# Tuning a minibinder against a ChrR cupin-like domain

The starting design is a 64-residue helical minibinder, and its target is a ChrR cupin-like domain protein from Crateriforma.

Target: MYDSICHPDDFSWKESDFAGVTNKVLNTNPNTGGLTVLTRMDAGAEIPAHHHDIADELVYVLEGDFIENGQHYRPGTVFFAQAGTKHGPHHSQHGCVVLTQFSKTLDFVLD

Starting design: KRRFDSNMAYIQIKSAIENNPDPDYVKKLMKKVVSDYLDRVGPDDPAYKKLYELYKEYLKKQAQ

Computed backbone of the complex, before any changes:
């Protein structure tokens, strides 16, 4: 038995603060505030450089091209960043979808 | 200045309300997220106030 089972098609893409970047929040751990998110970046979209003070972050590239510091990361690539680790800016030349897991309530701090 | 992304917290709460039929689960989740925001940004932050209003509206509907 699972506390949550869902399919992303049952969710609507929600606008973020960044042009061409949308999100689906698939689940939340109510004990930690941690969450699982699908993020879609349109071709040419950018997520600015940032870090998270509380949450650890795991990113899994599902589709397209995910670009950071000029490096392209193909589907299947996994990133892990401990709380406080700076990363980005993130770009996509042709669009991408990534799955992100945050261990606690998300705090997005621009650098 | 540092920016705390209240848009993601808003989406998180809205998604929980829309996709979870168990009100106890949703209330616990909302309480955690709203409380964490209060602790981080304080009671006067417009984003916190928006999240808190969503929480109050949910509690009101559950009481009906």
């Amino acid at each position: 038995m699972y506390d949550s089972i869902c399919h992303p098609d049952d969710f609507s893409w929600k606008e973020s603060d960044f042009a061409g970047v949308t999100n689906k929040v698939l689940n939340t751990n109510p004990n930690t505030g941690g969450l699982t998110v699908l993020t879609r970046m349109d071709a040419g979209a950018e997520i600015p450089a940032h870090h998270h003070d509380i949450a650890d972050e795991l990113v899994y590239v599902l589709e397209g091209d995910f670009i950071e510091n000029g490096q392209h990361y193909r589907p299947g690539t996994v990133f892990f960043a401990q709380a406080g680790t700076k990363h980005g800016p993130h770009h996509s030349q042709h669009g991408c979808v990534v799955l992100t897991q945050f261990s606690k309530t998300l705090d997005f701090v621009l650098d | 200045k540092r920016r705390f992304d209240s848009n993601m917290a808003y989406i998180q709460i809205k998604s929980a309300i829309e996709n979870n039929p168990d009100p106890d689960y949703v209330k616990k989740l909302m309480k955690k997220v709203v409380s964490d925001y209060l602790d981080r940004v304080g009671p006067d932050d417009p984003a916190y106030k928006k999240l808190y209003e969503l929480y109050k509206e949910y509690l009101k509907k559950q009481a009906q």

The binder's N-terminal loop lies along the target's tail, near acidic Asp53 and Asp107. Helix 1 covers target strand residues including Val25, Leu35 and Val37, while helix 2 runs from target Pro30 to Thr105 and Ile54.

Every structure and verdict here comes from computation, not measurement. Each variant is made from, and compared with, the best design so far, called the template.

## Helix 2 and the N-terminal loop

Problem: Binder Lys28 hydrogen-bonds to target Asn31, Leu29 touches target Thr28, and both rest on target Pro30. Is K28Y/L29Q a predicted upgrade or downgrade?

Solution: A large downgrade. No reliable pose emerges, so new contacts are unknown. Disturbing the fit around Pro30 is a plausible cause.

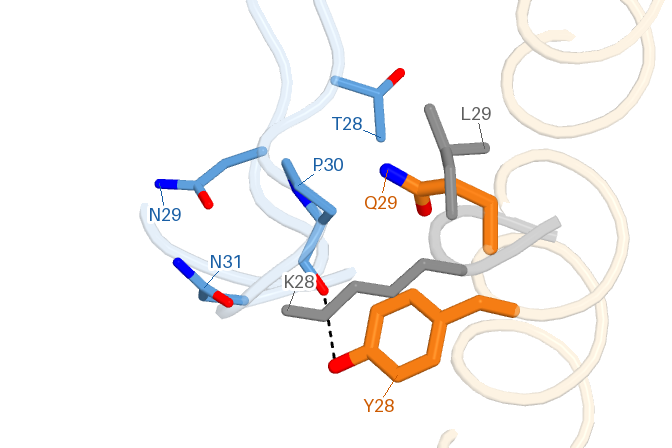
K28Y/L29Q near target Thr28, Pro30 and Asn31, with old side chains gray, new ones orange and target residues blue. These views use one predicted model apiece and draw its polar contacts as dashes; the text counts only contacts that most of the models share.

Problem: Binder Asp5 touches target Phe108 near like-charged Asp17, while Tyr37 grazes target Thr105 and Leu106. What does D5V/Y37K do to predicted affinity?

Solution: Reduces it. The placement becomes uncertain, and this pair alone cannot show which substitution is responsible.

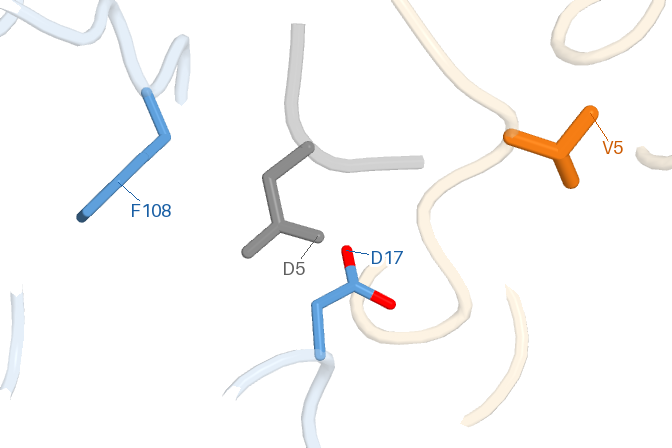
D5V near target Asp17 and Phe108, with the variant laid onto the earlier pose.

Problem: D5L/K32G replaces the same aspartate and binder Lys32, which leans on target Thr32. Is the variant a stronger binder in the model?

Solution: No, it is far weaker, with no dependable pose. Glycine removes the side chain and may loosen helix 2.

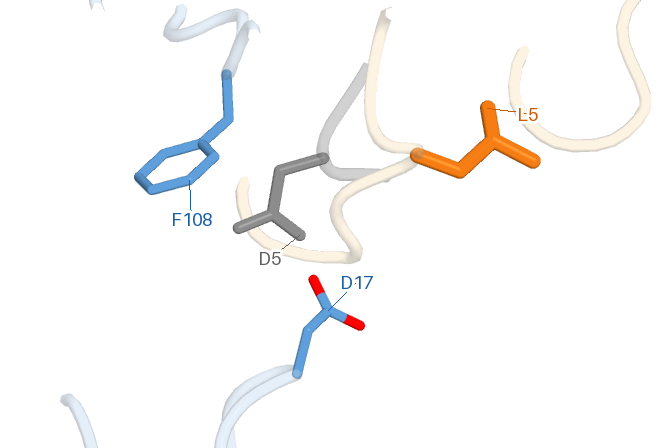
D5L near target Asp17 and Phe108.

Problem: K28E reverses the charge of the binder residue meeting target Pro30 and Asn31. True or false: predicted binding changes very little.

Solution: False; it deteriorates, and the pose is unresolved. This lone substitution suggests that lysine's long chain and hydrogen-bond donor suit the site.

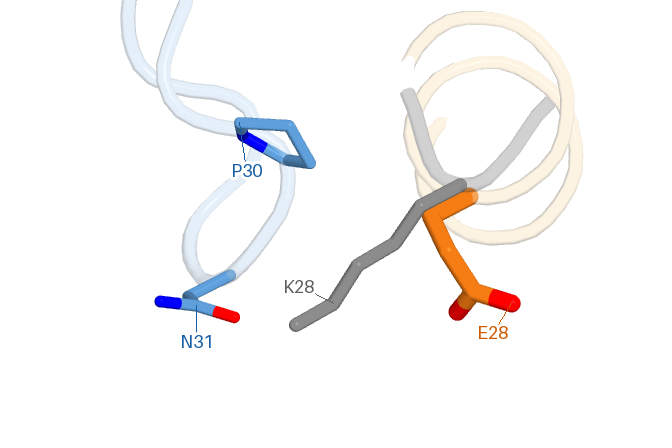
K28E beside target Pro30 and Asn31.

## The N-terminal loop and helix 1

Problem: Binder Arg2 forms a salt bridge with target Asp53 and touches Val109; binder Ser15 sits against target Val25. Is R2W/S15K a modelled upgrade or downgrade?

Solution: A downgrade, without a trustworthy pose. Tryptophan cannot form the salt bridge, and lysine may crowd Val25.

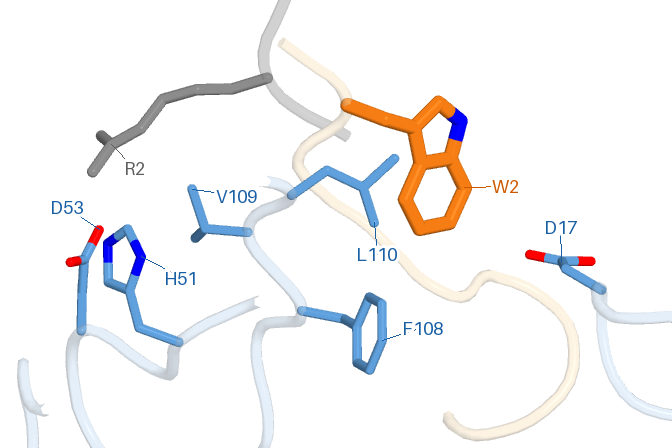
R2W near target Asp53, Val109 and Leu110.

Problem: R2K/E18K changes that arginine and binder Glu18, which pairs with target Lys14. What happens to computed affinity?

Solution: It falls. Lys2 only brushes target Val109, and Lys18 only brushes target Ser12. Losing their salt bridges is the likely cost.

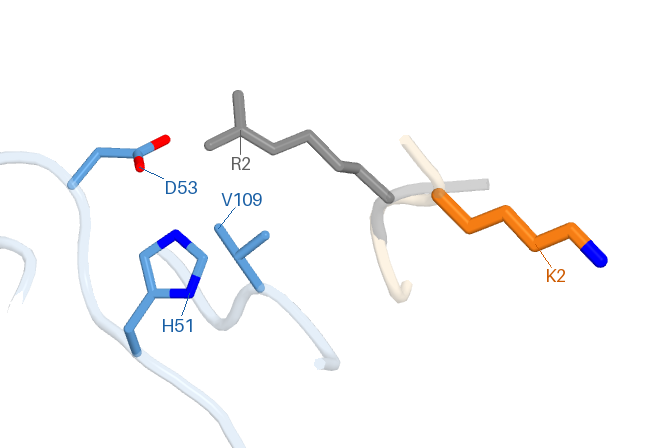
R2K near target His51, Asp53 and Val109.

Problem: Binder Asn7 rests against target Ser16. Is N7V predicted to bind more strongly?

Solution: No, about as well, so the template stays. Val7 touches target Asp17 instead, suggesting a tolerant position.

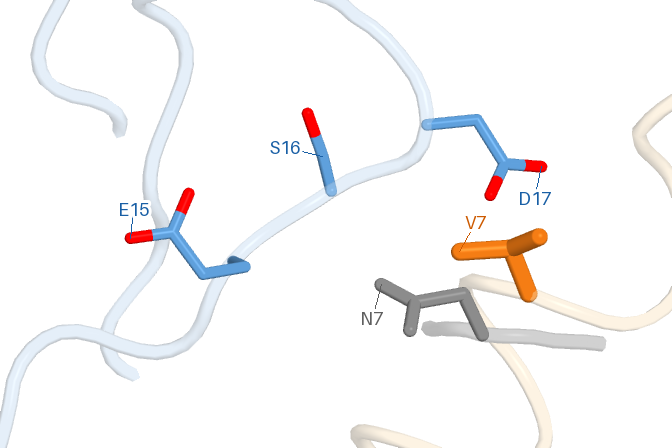
N7V beside target Glu15, Ser16 and Asp17.

## Around target Thr32 and Asp107

Problem: K32V shortens the binder side chain lying on target Thr32. True or false: modelled binding hardly changes.

Solution: False; it worsens. Val32 still touches Thr32, so contacts do not explain this. Valine's poorer fit in helices might.

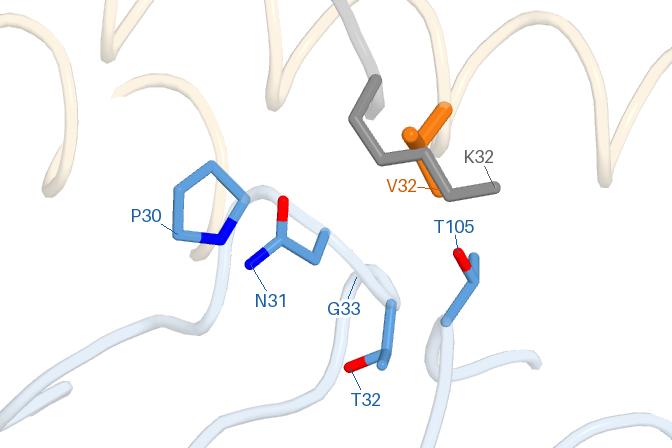
K32V near target Asn31, Thr32 and Thr105.

Problem: Binder Phe4 lies against target Asp107. Is F4R a predicted upgrade or downgrade?

Solution: An upgrade, and F4R enters the template. Arg4 forms salt bridges with target Asp53 and Asp107 and touches Val109, although binder Arg40 loses its bridge to Asp107. A positive charge probably suits this acidic patch better than an aromatic ring.

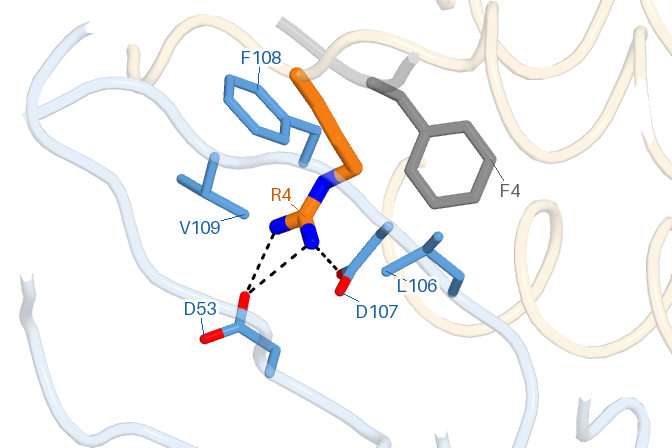
F4R among target Asp53, Asp107 and Val109.

Problem: Binder Asp5, still near target Asp17, shares a backbone hydrogen bond with Phe108. Binder Arg40 now rests on target Asp53 and Ile54. What does D5S/R40N do to expected affinity?

Solution: Leaves it about level, so neither substitution is kept. Ser5 hydrogen-bonds to Asp17, while Asn40 retains only Ile54. Gains and losses may cancel.

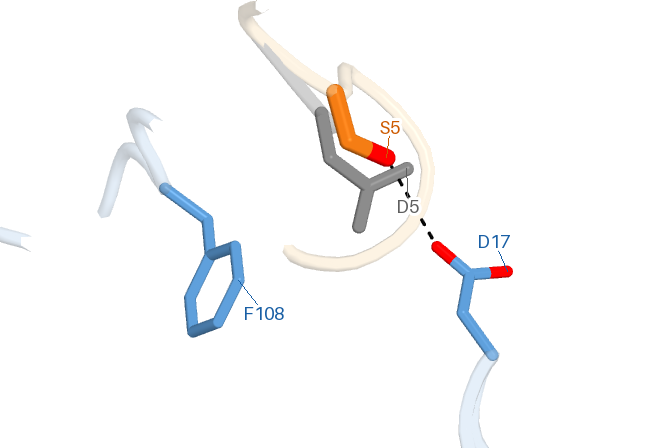
D5S near target Asp17 and Phe108.

Problem: Binder Val33 and Asp36 both touch target Thr105, the aspartate with a hydrogen bond. Is V33L/D36N a stronger binder by prediction?

Solution: No, it is weaker. Both retain Thr105, Leu33 reaches target Gly33, and Asn36 adds a hydrogen bond to target Thr32's backbone. These contacts leave the decline unexplained.

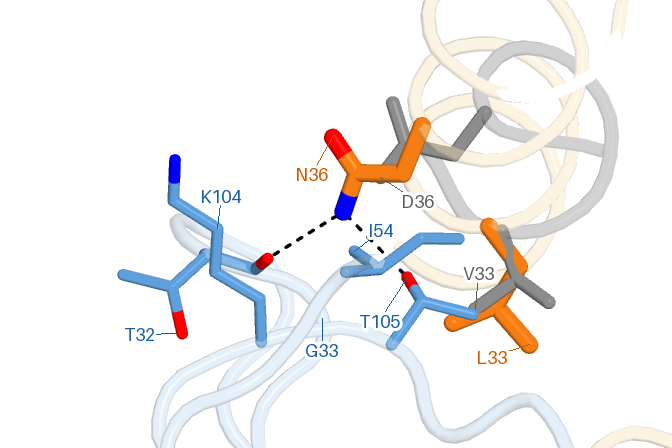
V33L/D36N near target Thr32, Gly33 and Thr105.

Problem: Binder Arg2 now touches target His51 and Val109. Binder Tyr37 covers target Thr105 through Asp107, hydrogen-bonding to Leu106's backbone. True or false: R2Q/Y37G barely alters computed binding.

Solution: False; it deteriorates sharply. Gln2 moves to target Leu110, and Gly37 makes no lasting contact. Losing the tyrosine's broad surface probably contributes.

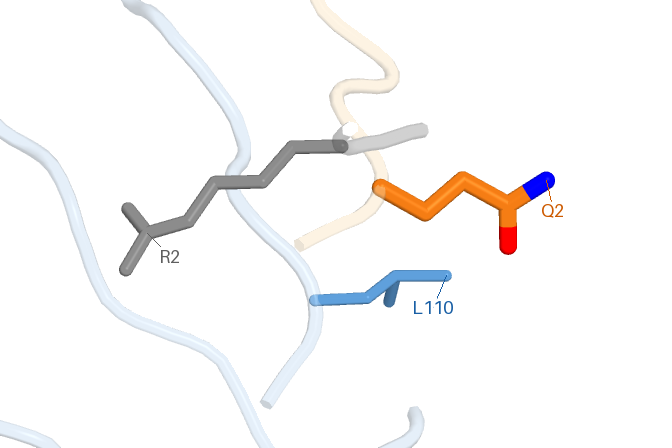
R2Q near target Leu110, with the old binder laid onto the new pose.

Problem: R2Y/K32Q changes Arg2 again, along with the binder lysine on target Thr32. Is it a modelled upgrade or downgrade?

Solution: A large downgrade, with no convincing placement. Both substitutions remove a positive charge facing an acidic target, but their effects cannot be separated.

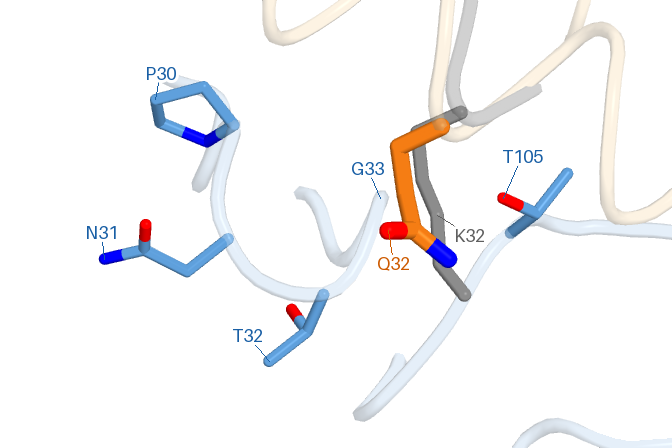
K32Q near target Asn31, Thr32 and Thr105.

## Both ends of the interface

Problem: D5V/R40L replaces the binder aspartate beside target Asp17 and Phe108, and the arginine on target Asp53 and Ile54. What does it do to predicted affinity?

Solution: Raises it, and both substitutions join the template. Val5 touches Asp17 and Phe108, keeping the backbone bond, while Leu40 meets Ile54 and target Asp107. Charge relief and nonpolar contact may both help. D5V earlier fared worse alongside Y37K, so its partner or template evidently matters.

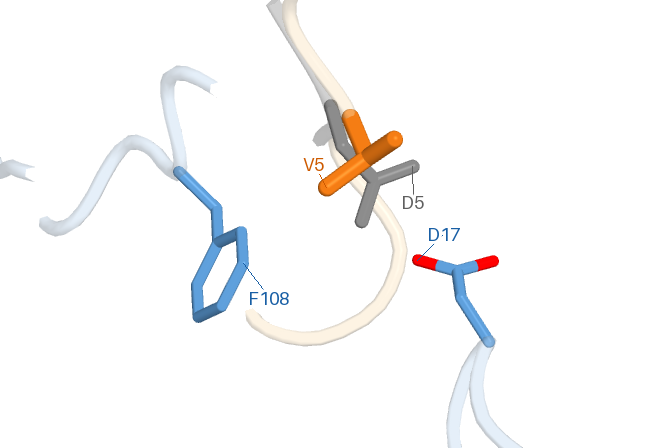
D5V beside target Asp17 and Phe108.

Problem: Binder Leu40 sits against target Ile54 and Asp107. Is L40I expected to bind more strongly?

Solution: No, about as well, and leucine stays. Ile40 keeps Ile54 and trades Asp107 for target Asp53, so either branched shape seems acceptable.

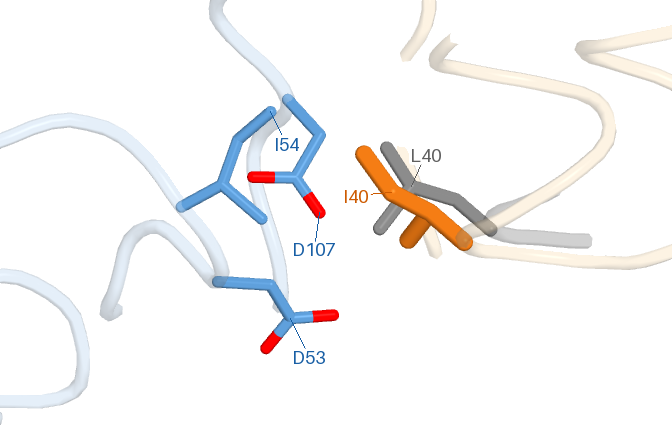
L40I near target Asp53, Ile54 and Asp107.

Problem: Binder Leu29 touches target Thr28 and Pro30; binder Asp36 touches target Ile54 and hydrogen-bonds to Thr105. True or false: L29I/D36N changes predicted binding very little.

Solution: False; it declines. Ile29 keeps its partners, while Asn36 loses Ile54 and again bonds to target Thr32's backbone. Both D36N variants fare worse, hinting that aspartate is preferred, though neither isolates it.

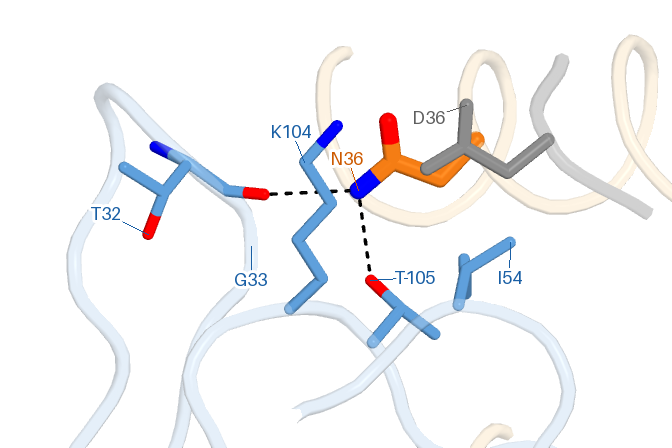
D36N near target Thr32, Ile54 and Thr105.

Problem: Binder Arg3 touches target Leu110 and shares a backbone hydrogen bond with it; binder Lys32 meets target Asn31 and Thr32. Is R3Q/K32V a computed upgrade or downgrade?

Solution: A large downgrade. Gln3 preserves the Leu110 contacts, while Val32 keeps only Thr32. K32V already hurt alone, and losing another positive charge may compound that.

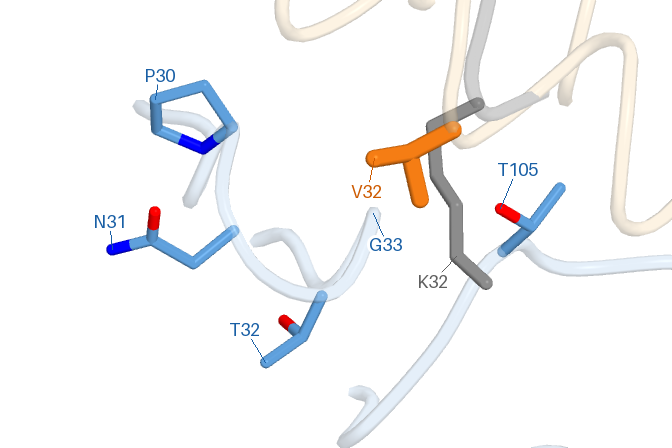
K32V near target Pro30, Asn31 and Thr32.

Problem: Binder Tyr25 rests on target Pro30 and hydrogen-bonds to Thr28's backbone. Binder Leu59, in helix 3, has no stable target contact. What does Y25Q/L59K do to modelled affinity?

Solution: Raises it greatly, and both are kept. Gln25 retains only Pro30, and Lys59 stays clear of the target. The pose shifts, with binder Arg3 leaving target Leu110 to form salt bridges with Asp53 and Asp107. That rearrangement may explain the gain, but neither substitution can be credited alone.

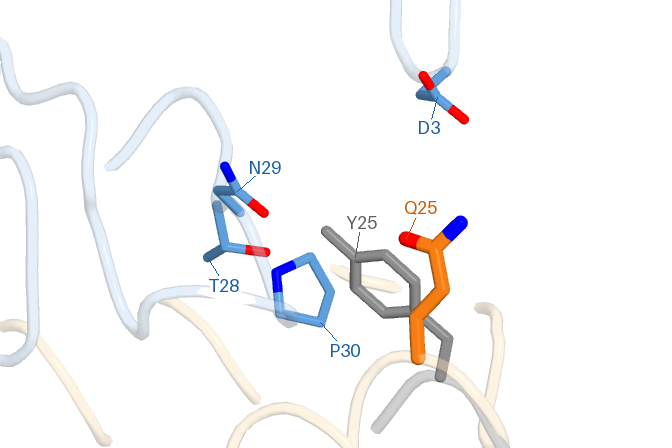
Y25Q near target Thr28, Asn29 and Pro30.

## The interface as a whole

The best design carries F4R/D5V/Y25Q/R40L/L59K. It has a confidently modelled interface and is predicted to bind far better than the start.

Final design: KRRRVSNMAYIQIKSAIENNPDPDQVKKLMKKVVSDYLDLVGPDDPAYKKLYELYKEYKKKQAQ

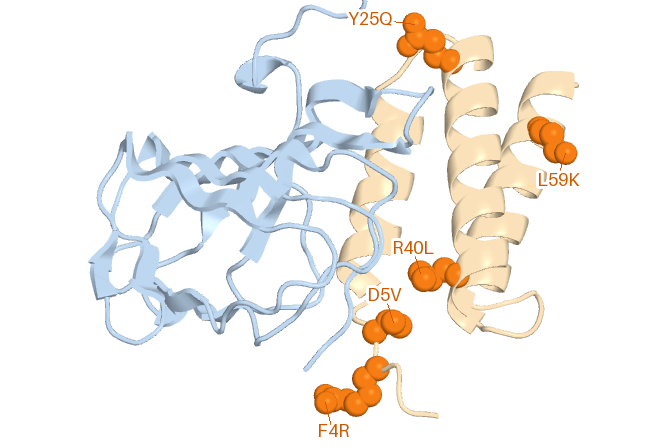
The final complex, with the target pale blue, the binder pale orange and side chains that differ from the start as orange spheres.

The predictions favor an arginine-rich N-terminal loop that reaches target Asp53 and Asp107, from position 4 before the pose shift and position 3 after it. The loop also forms backbone hydrogen bonds with the target's tail. In the final pose, binder Ser6 and Met8 meet target Asp17, Phe18 and Phe108, while binder Gln12 lies on the strands and hydrogen-bonds to target Asn23. These helix 1 and Ser6 contacts were not tested by substitution.

Along helix 2, the predictions favor binder Lys28 and Leu29 around target Pro30, Lys32 on target Thr32, Asp36 and Tyr37 by target Thr105, and leucine or isoleucine at position 40 against target Ile54. They disfavor glutamate at 28 and valine at 32. With less certainty, since the substitutions came in pairs, they also discourage glycine in helix 2, asparagine at 36, and replacing Arg2 or Tyr37.